Side-chain changes in a nanobody against an Mth938-like protein

The target is an Mth938-like domain-containing protein from Alphaproteobacteria: MRALAWRDAPAVDALTVAHLGDLFDLEIQPEFLLVGTGAGLRQPPRAFVRELEGRGIGVEAMDSRAAARAWGVLRAEDRWIVAALMPLV

The binder is a nanobody with this starting sequence: EVQLVESGGGLVQPGGSLRLSCAASGFTIKYYTMSWVRQAPGKGLEWIGRIDRRGTTNYNPSLESLVTISRDNSKNTLYLQMNSLRAEDTATYYCARIAVYAPPGSTDAAYWGQGTTVTVSS

Here is the predicted structure of the unmutated complex.
Amino acid sequence: MRALAWRDAPAVDALTVAHLGDLFDLEIQPEFLLVGTGAGLRQPPRAFVRELEGRGIGVEAMDSRAAARAWGVLRAEDRWIVAALMPLV
Amino acid sequence: EVQLVESGGGLVQPGGSLRLSCAASGFTIKYYTMSWVRQAPGKGLEWIGRIDRRGTTNYNPSLESLVTISRDNSKNTLYLQMNSLRAEDTATYYCARIAVYAPPGSTDAAYWGQGTTVTVSS
């Protein structure tokens, strides 16, 4: 049920778990993180994905418009997910 | 860096059995929904089934009695067991990581393997 919308997003290839702030400061960890990578799809770094998988959280990346739509659909389906969205600029 | 590599295909006689493997790298399969899809020569994609992160499987009803999907999370590997093979099961078999929003039966995949070919012929 939580989303992070960055105003000054890091570059996708420089993304770290620290950039998520307290997004995962939750009593129940979500199934996965949906990452919106801006106007186009860019893959997050391997280290970023591996760290989240180590916490039991899958990572799916897509452009930010697609991520916002998918998050809305997944929320309506009672799926426990969180999202982090880079701006479209 | 995400890779899916299918293996175990080949020539098999009608009535035979075959187990296909899909070795995954660059991600940990237990946290994602994985699927098998096939394409017979000159035909479109046919969904076989999937396994989700909880281990729950769903199958194409027309294939359900003939196939079993499993995984070994310690080997990061997905399996397709096929039994009572027939000539119409001749196809290229693909494993896929399914898009997170995709319902059962969907072929909307984030990543695909290159496929392994199964030929059923006497």

The site on the target combines strand residues, including Phe32 and Gly58 to Met62, with helix residues such as Glu53, Ala70 and Leu74 and loop residues such as Glu31, Gln43, Gly56 and Arg79. Numbering runs sequentially along each chain and follows no antibody scheme.

All structures here are predicted, and every effect on binding is computed from them rather than measured. Each mutant is built on and compared with the reference, the best design so far, which at first is the starting nanobody.

The first mutant has threonine in place of Arg53, in the binder's CDR2 loop. The arginine lies against target Glu31 and hydrogen bonds to the backbone of Glu31 and Gly56. Computed binding goes down sharply, and no reliable binding orientation emerges. Threonine is probably too short to replace an arginine that reaches two backbone sites.

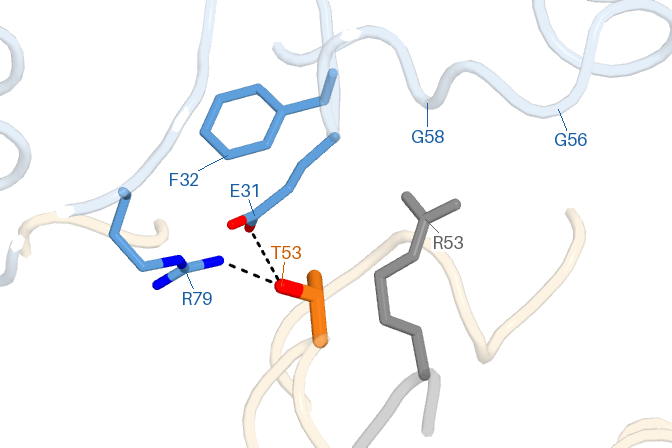
Threonine in place of binder Arg53 near target Glu31 and Gly56, with the old side chain gray, the new one orange and target residues blue. Each close-up shows one of several predicted models, with close polar atoms joined by dashes; the discussion ignores those that don't recur across predictions.

In CDR3, glutamine goes in place of Tyr111, which hydrogen bonds to target Gln43. Computed binding is about the same, so the reference stays. The glutamine only grazes Gln43, suggesting that the original hydrogen bond contributes little.

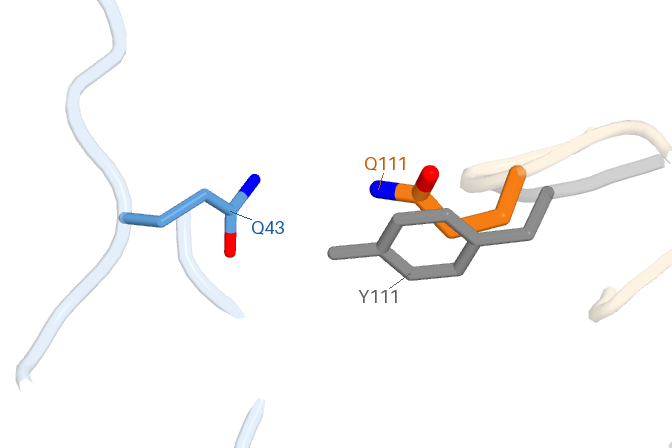
Glutamine in place of binder Tyr111, beside target Gln43.

Threonine in place of Tyr111 puts a still shorter side chain opposite target Gln43. Again computed binding holds level, and tyrosine is retained. Threonine makes no consistent contact with the target, which strengthens the inference: a hydrogen bond can be worth little when water serves as an equally good partner.

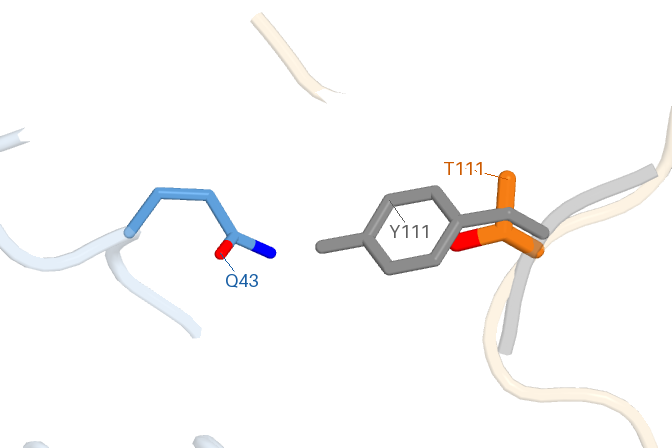
Threonine in place of binder Tyr111, beside target Gln43.

Next comes arginine in place of Tyr101, a CDR3 residue that rests on target Ala70 and Leu74. Computed binding goes down. The complex is too uncertain to assign new contacts, but this nonpolar helix surface probably suits an aromatic ring better than a charged group.

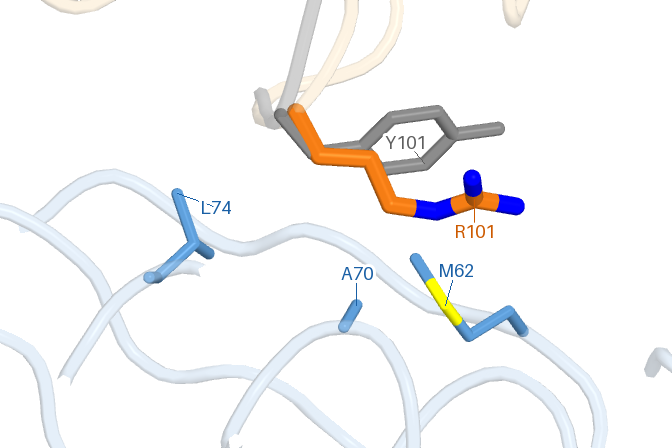
Arginine in place of binder Tyr101, near target Met62, Ala70 and Leu74.

A double mutant has methionine in place of Arg53 and phenylalanine in place of Tyr101. The arginine bonds to the target backbone at Glu31 and Gly56, while the tyrosine covers Ala70 and Leu74. There is a large drop in computed binding, and the nanobody cannot be placed with confidence. Methionine's side chain cannot donate hydrogen bonds, which echoes the threonine result, but the effect of the phenylalanine cannot be separated out.

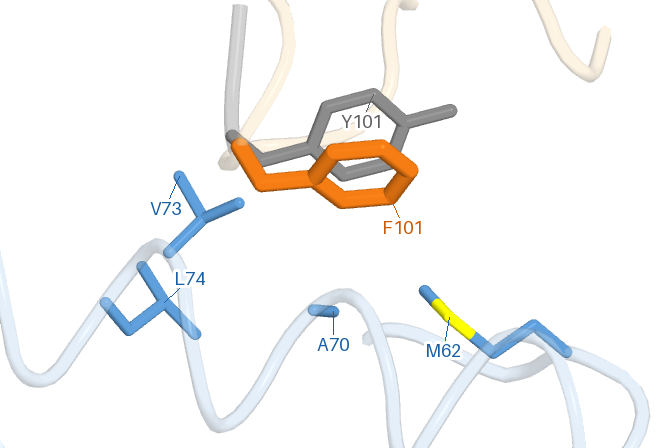
Phenylalanine in place of binder Tyr101, near target Met62, Ala70, Val73 and Leu74.

Glutamate in place of Ala110 changes a CDR3 residue that just brushes target Glu60. Computed binding falls, with no dependable arrangement of the two chains. A likely cause is repulsion between the new carboxylate and that of Glu60. Even a position with little contact can be sensitive to charge.

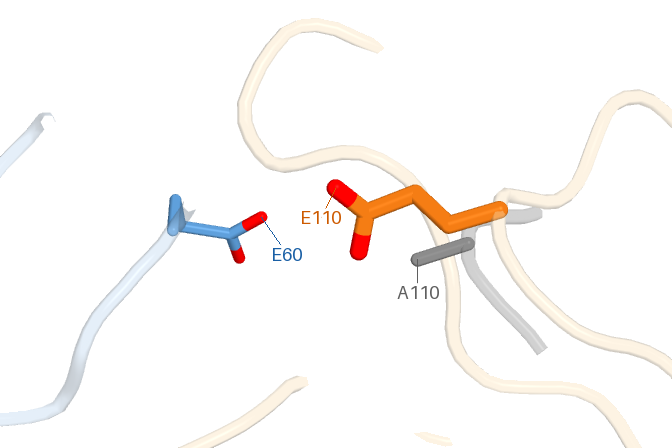
Glutamate in place of binder Ala110, near target Glu60.

In CDR1, leucine goes in place of Tyr31, which sits against target Glu53 and Gly56. Computed binding goes up, and this mutant becomes the reference. Leucine keeps both contacts, and binder Thr28, already hydrogen bonded to Glu53, now also packs against it. The smaller side chain may let the loop settle more closely on the target.

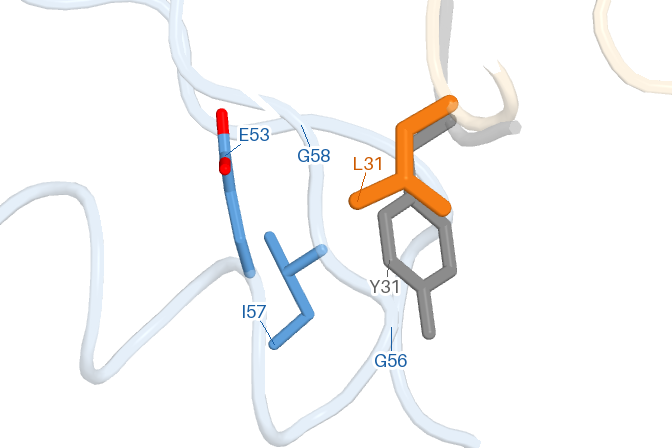
Leucine in place of binder Tyr31, with target Glu53 and Gly56 to Gly58.

Two CDR1 mutations follow together, tyrosine in place of Phe27 and isoleucine in place of Leu31. Phe27 makes only glancing contact with target Glu53, whereas Leu31 lies on Glu53 and Gly56. The pair sends computed binding down. Tyr27 skims target Arg46 and Glu53, Ile31 keeps leucine's partners, and binder Arg53 no longer packs against target Glu31. A small shift across the interface may be responsible, though this mutant alone cannot say which mutation causes it.

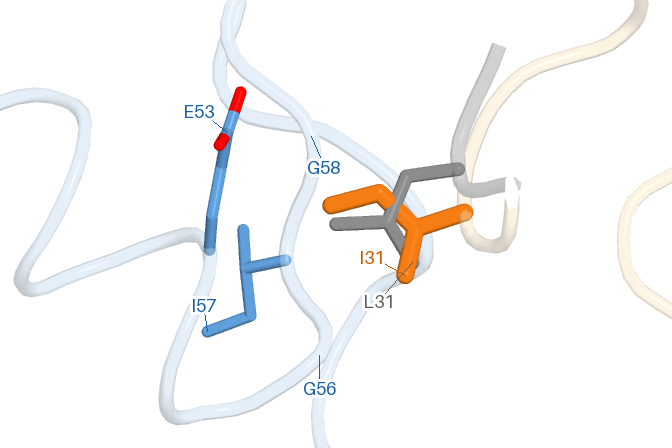
Isoleucine in place of binder Leu31, with target Glu53 and Gly56 to Gly58.

Arginine in place of Val100 alters a CDR3 residue that packs against target Phe32 and Glu60 while its backbone hydrogen bonds to Glu60 and Arg79. Computed binding drops steeply, and the prediction settles on no trustworthy complex. A long, charged side chain probably fits poorly in valine's space, and target Arg79 may repel it.

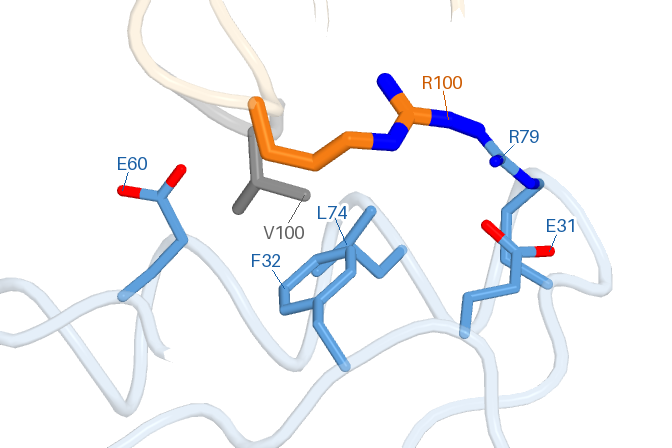
Arginine in place of binder Val100, among target Phe32, Glu60, Leu74 and Arg79.

The next mutant carries arginine in place of Tyr32 and tyrosine in place of Arg53. Tyr32, in CDR1, touches target Phe32, Glu53 and Gly58 and hydrogen bonds to Glu53 and the backbone of Val59. Binder Arg53 holds the target backbone at Glu31 and Gly56. Computed binding goes far down, leaving the new contacts uncertain. Exchanging these residue types probably disrupts both sets of hydrogen bonds, which depend on reach and direction.

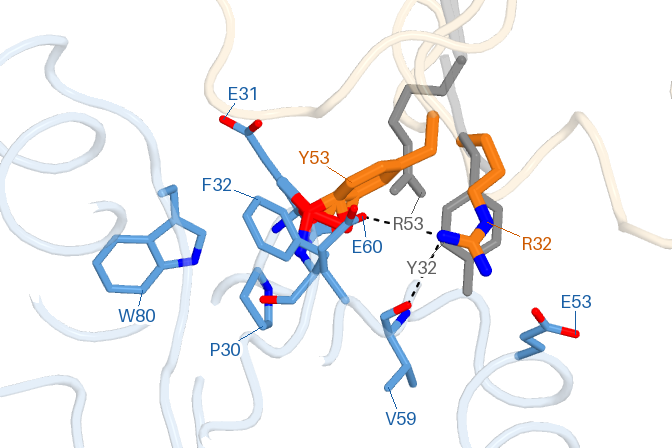
Arginine in place of binder Tyr32 and tyrosine in place of Arg53, near target Glu31, Phe32, Glu53 and Val59.

Tryptophan in place of Tyr32 is then paired with arginine in place of Val100. The tyrosine bonds to target Glu53 and Val59, and both old residues touch target Phe32. The loss in computed binding is large, and no convincing orientation is found. Arg100 causes a large loss by itself, so little can be learned here about tryptophan.

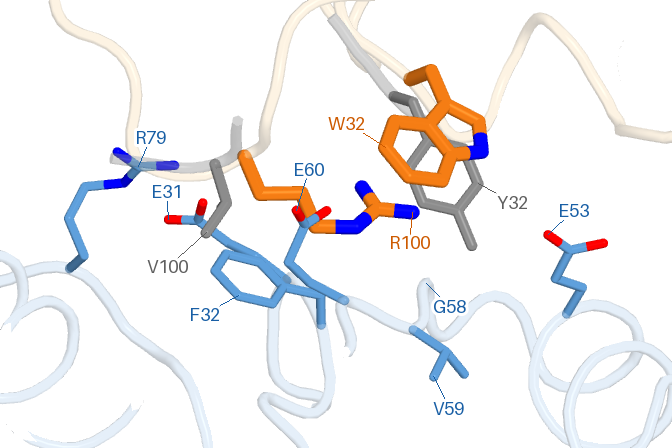
Tryptophan in place of binder Tyr32 and arginine in place of Val100, near target Phe32, Glu53, Glu60 and Arg79.

Phenylalanine in place of Tyr32 removes only the hydroxyl that bonds to target Glu53 and the Val59 backbone. Computed binding goes down sharply. The ring keeps only its contact with Gly58, and binder Val100 loses its backbone bond to target Glu60. A new salt bridge from binder Arg97 to Glu60 does not compensate. The hydroxyl appears to position both its own ring and neighbouring parts of the interface.

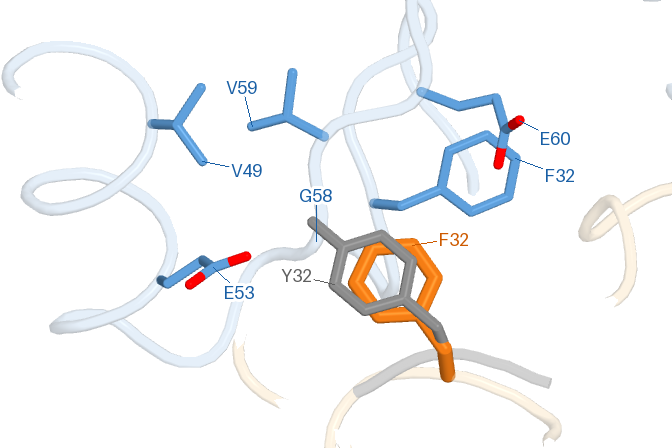
Phenylalanine in place of binder Tyr32, with target Phe32, Glu53, Gly58 and Val59.

In CDR3, lysine goes in place of Ala99, which scarcely reaches target Glu60. Computed binding rises, and Lys99 joins Leu31 in the reference. The lysine lies against Glu60, so added contact and the attraction of opposite charges probably both help, although no salt bridge is seen.

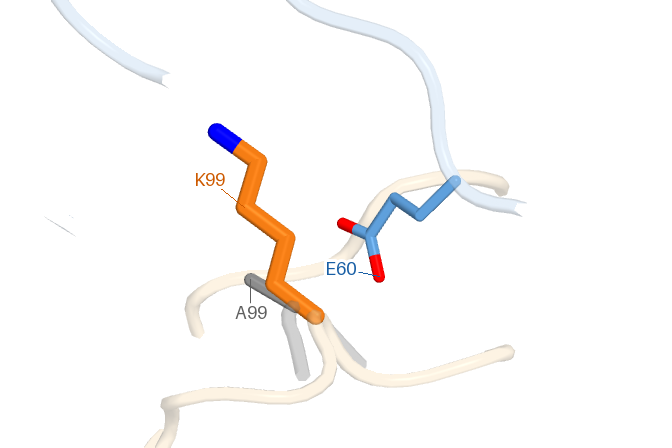
Lysine in place of binder Ala99, beside target Glu60.

Alanine in place of Ile98 comes together with arginine in place of Lys99. The isoleucine grazes target Glu60, and the lysine rests on it. Computed binding goes up, and both mutations are carried forward. Ala98 remains a marginal contact, while Arg99 forms a salt bridge with Glu60. Arginine's flat guanidinium group pairs well with a carboxylate, making this a plausible explanation, but neither mutation is tested alone.

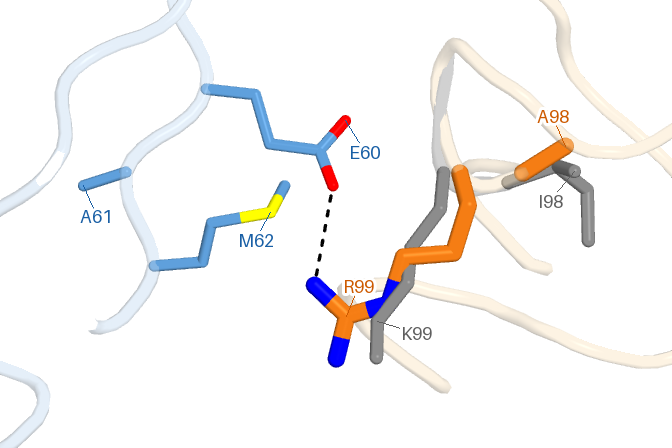
Alanine in place of binder Ile98 and arginine in place of Lys99, near target Glu60, Ala61 and Met62.

Lysine in place of Gly26 adds a side chain where CDR1 lightly touches target Arg46. Computed binding is essentially unchanged, and the reference keeps glycine. The lysine packs against Arg46 but brings two positive charges close together, so contact and repulsion may cancel.

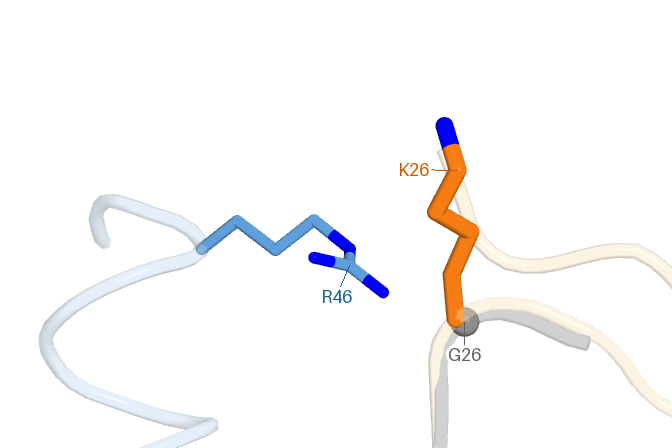
Lysine in place of binder Gly26, beside target Arg46.

Another mutant has tyrosine in place of Val100 and isoleucine in place of Tyr101. In the current reference, Val100 touches target Phe32, Glu60 and Leu74, and Tyr101 covers Met62, Ala70 and Leu74. Computed binding falls a long way. Tyr100 reaches target Ile81 and hydrogen bonds to Glu31, but the packing against Glu60 and the backbone bond to Arg79 are gone. Ile101 misses Met62. The new contacts apparently do not repay those lost, though each mutation's share is unknown.

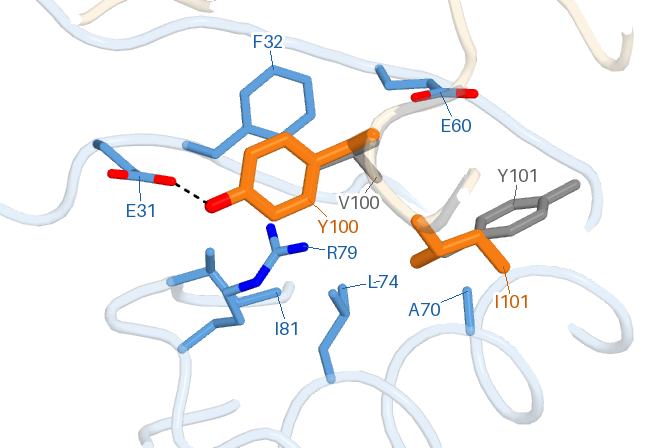
Tyrosine in place of binder Val100 and isoleucine in place of Tyr101, among target Glu31, Phe32, Ala70, Leu74 and Ile81.

Isoleucine in place of Leu31 now appears alone, at the contact with target Glu53 and Gly56. This takes computed binding down. Isoleucine keeps both partners and adds Gly58, so the contacts do not explain the result. Its branch next to the backbone may suit the loop's shape less well.

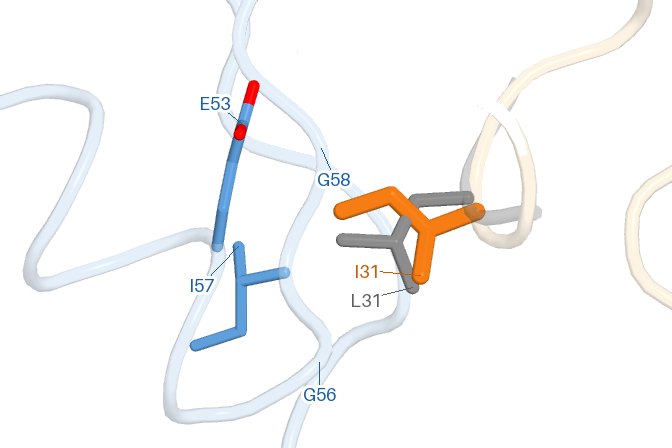
Isoleucine in place of binder Leu31, near target Glu53, Gly56 and Gly58.

Proline goes in place of Val100, which lies against target Phe32, Glu60 and Leu74 and bonds through its backbone to Glu60 and Arg79. Computed binding goes down. Proline keeps the Arg79 bond and still touches Phe32 and Glu60, but loses Leu74 and the hydrogen bond to Glu60. Binder Arg99 also loses its salt bridge, and Tyr32 its contact with target Phe32. Proline has no backbone NH to donate, and the missing bond may loosen the surrounding contacts.

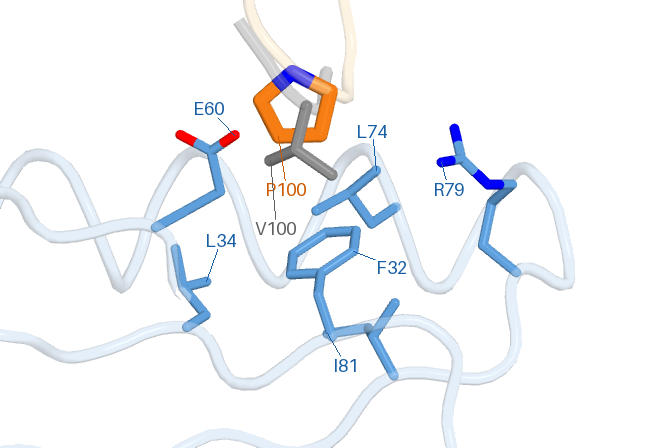
Proline in place of binder Val100, among target Phe32, Glu60, Leu74 and Arg79.

The best design overall has leucine in place of Tyr31, alanine in place of Ile98 and arginine in place of Ala99. Its computed binding is far above that of the start, and its interface is predicted with confidence. Its sequence is: EVQLVESGGGLVQPGGSLRLSCAASGFTIKLYTMSWVRQAPGKGLEWIGRIDRRGTTNYNPSLESLVTISRDNSKNTLYLQMNSLRAEDTATYYCARARVYAPPGSTDAAYWGQGTTVTVSS

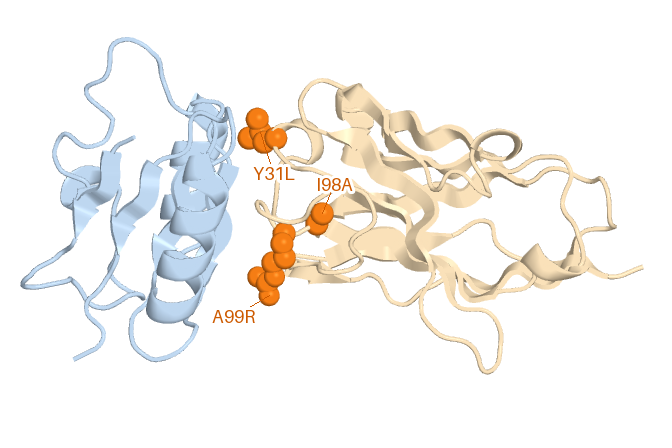
The whole final complex, with the target pale blue, the binder pale orange and the side chains that differ from the start as orange spheres.

The predictions favor a binder that engages target Glu53, Glu60 and the nearby backbone. Binder position 32 calls for tyrosine, whose hydroxyl links Glu53 to the Val59 backbone, and position 53 for arginine, which reaches the backbone of Glu31 and Gly56. Leucine is preferred to tyrosine or isoleucine at 31, where it joins Thr28 against target Glu53. In CDR3, the favored pattern is a positive side chain at 99 facing Glu60, best as arginine alongside Ala98, then a compact valine with its backbone NH at 100, and tyrosine at 101 over the target's nonpolar Met62, Ala70 and Leu74.

The same predictions argue against removing the hydrogen bonding groups at binder positions 32 and 53, putting a bulky residue or proline at 100, placing arginine at 101, or adding a negative charge at 110 near target Glu60. Positions 26 and 111 tolerate the mutations tried, with no clear gain in computed binding.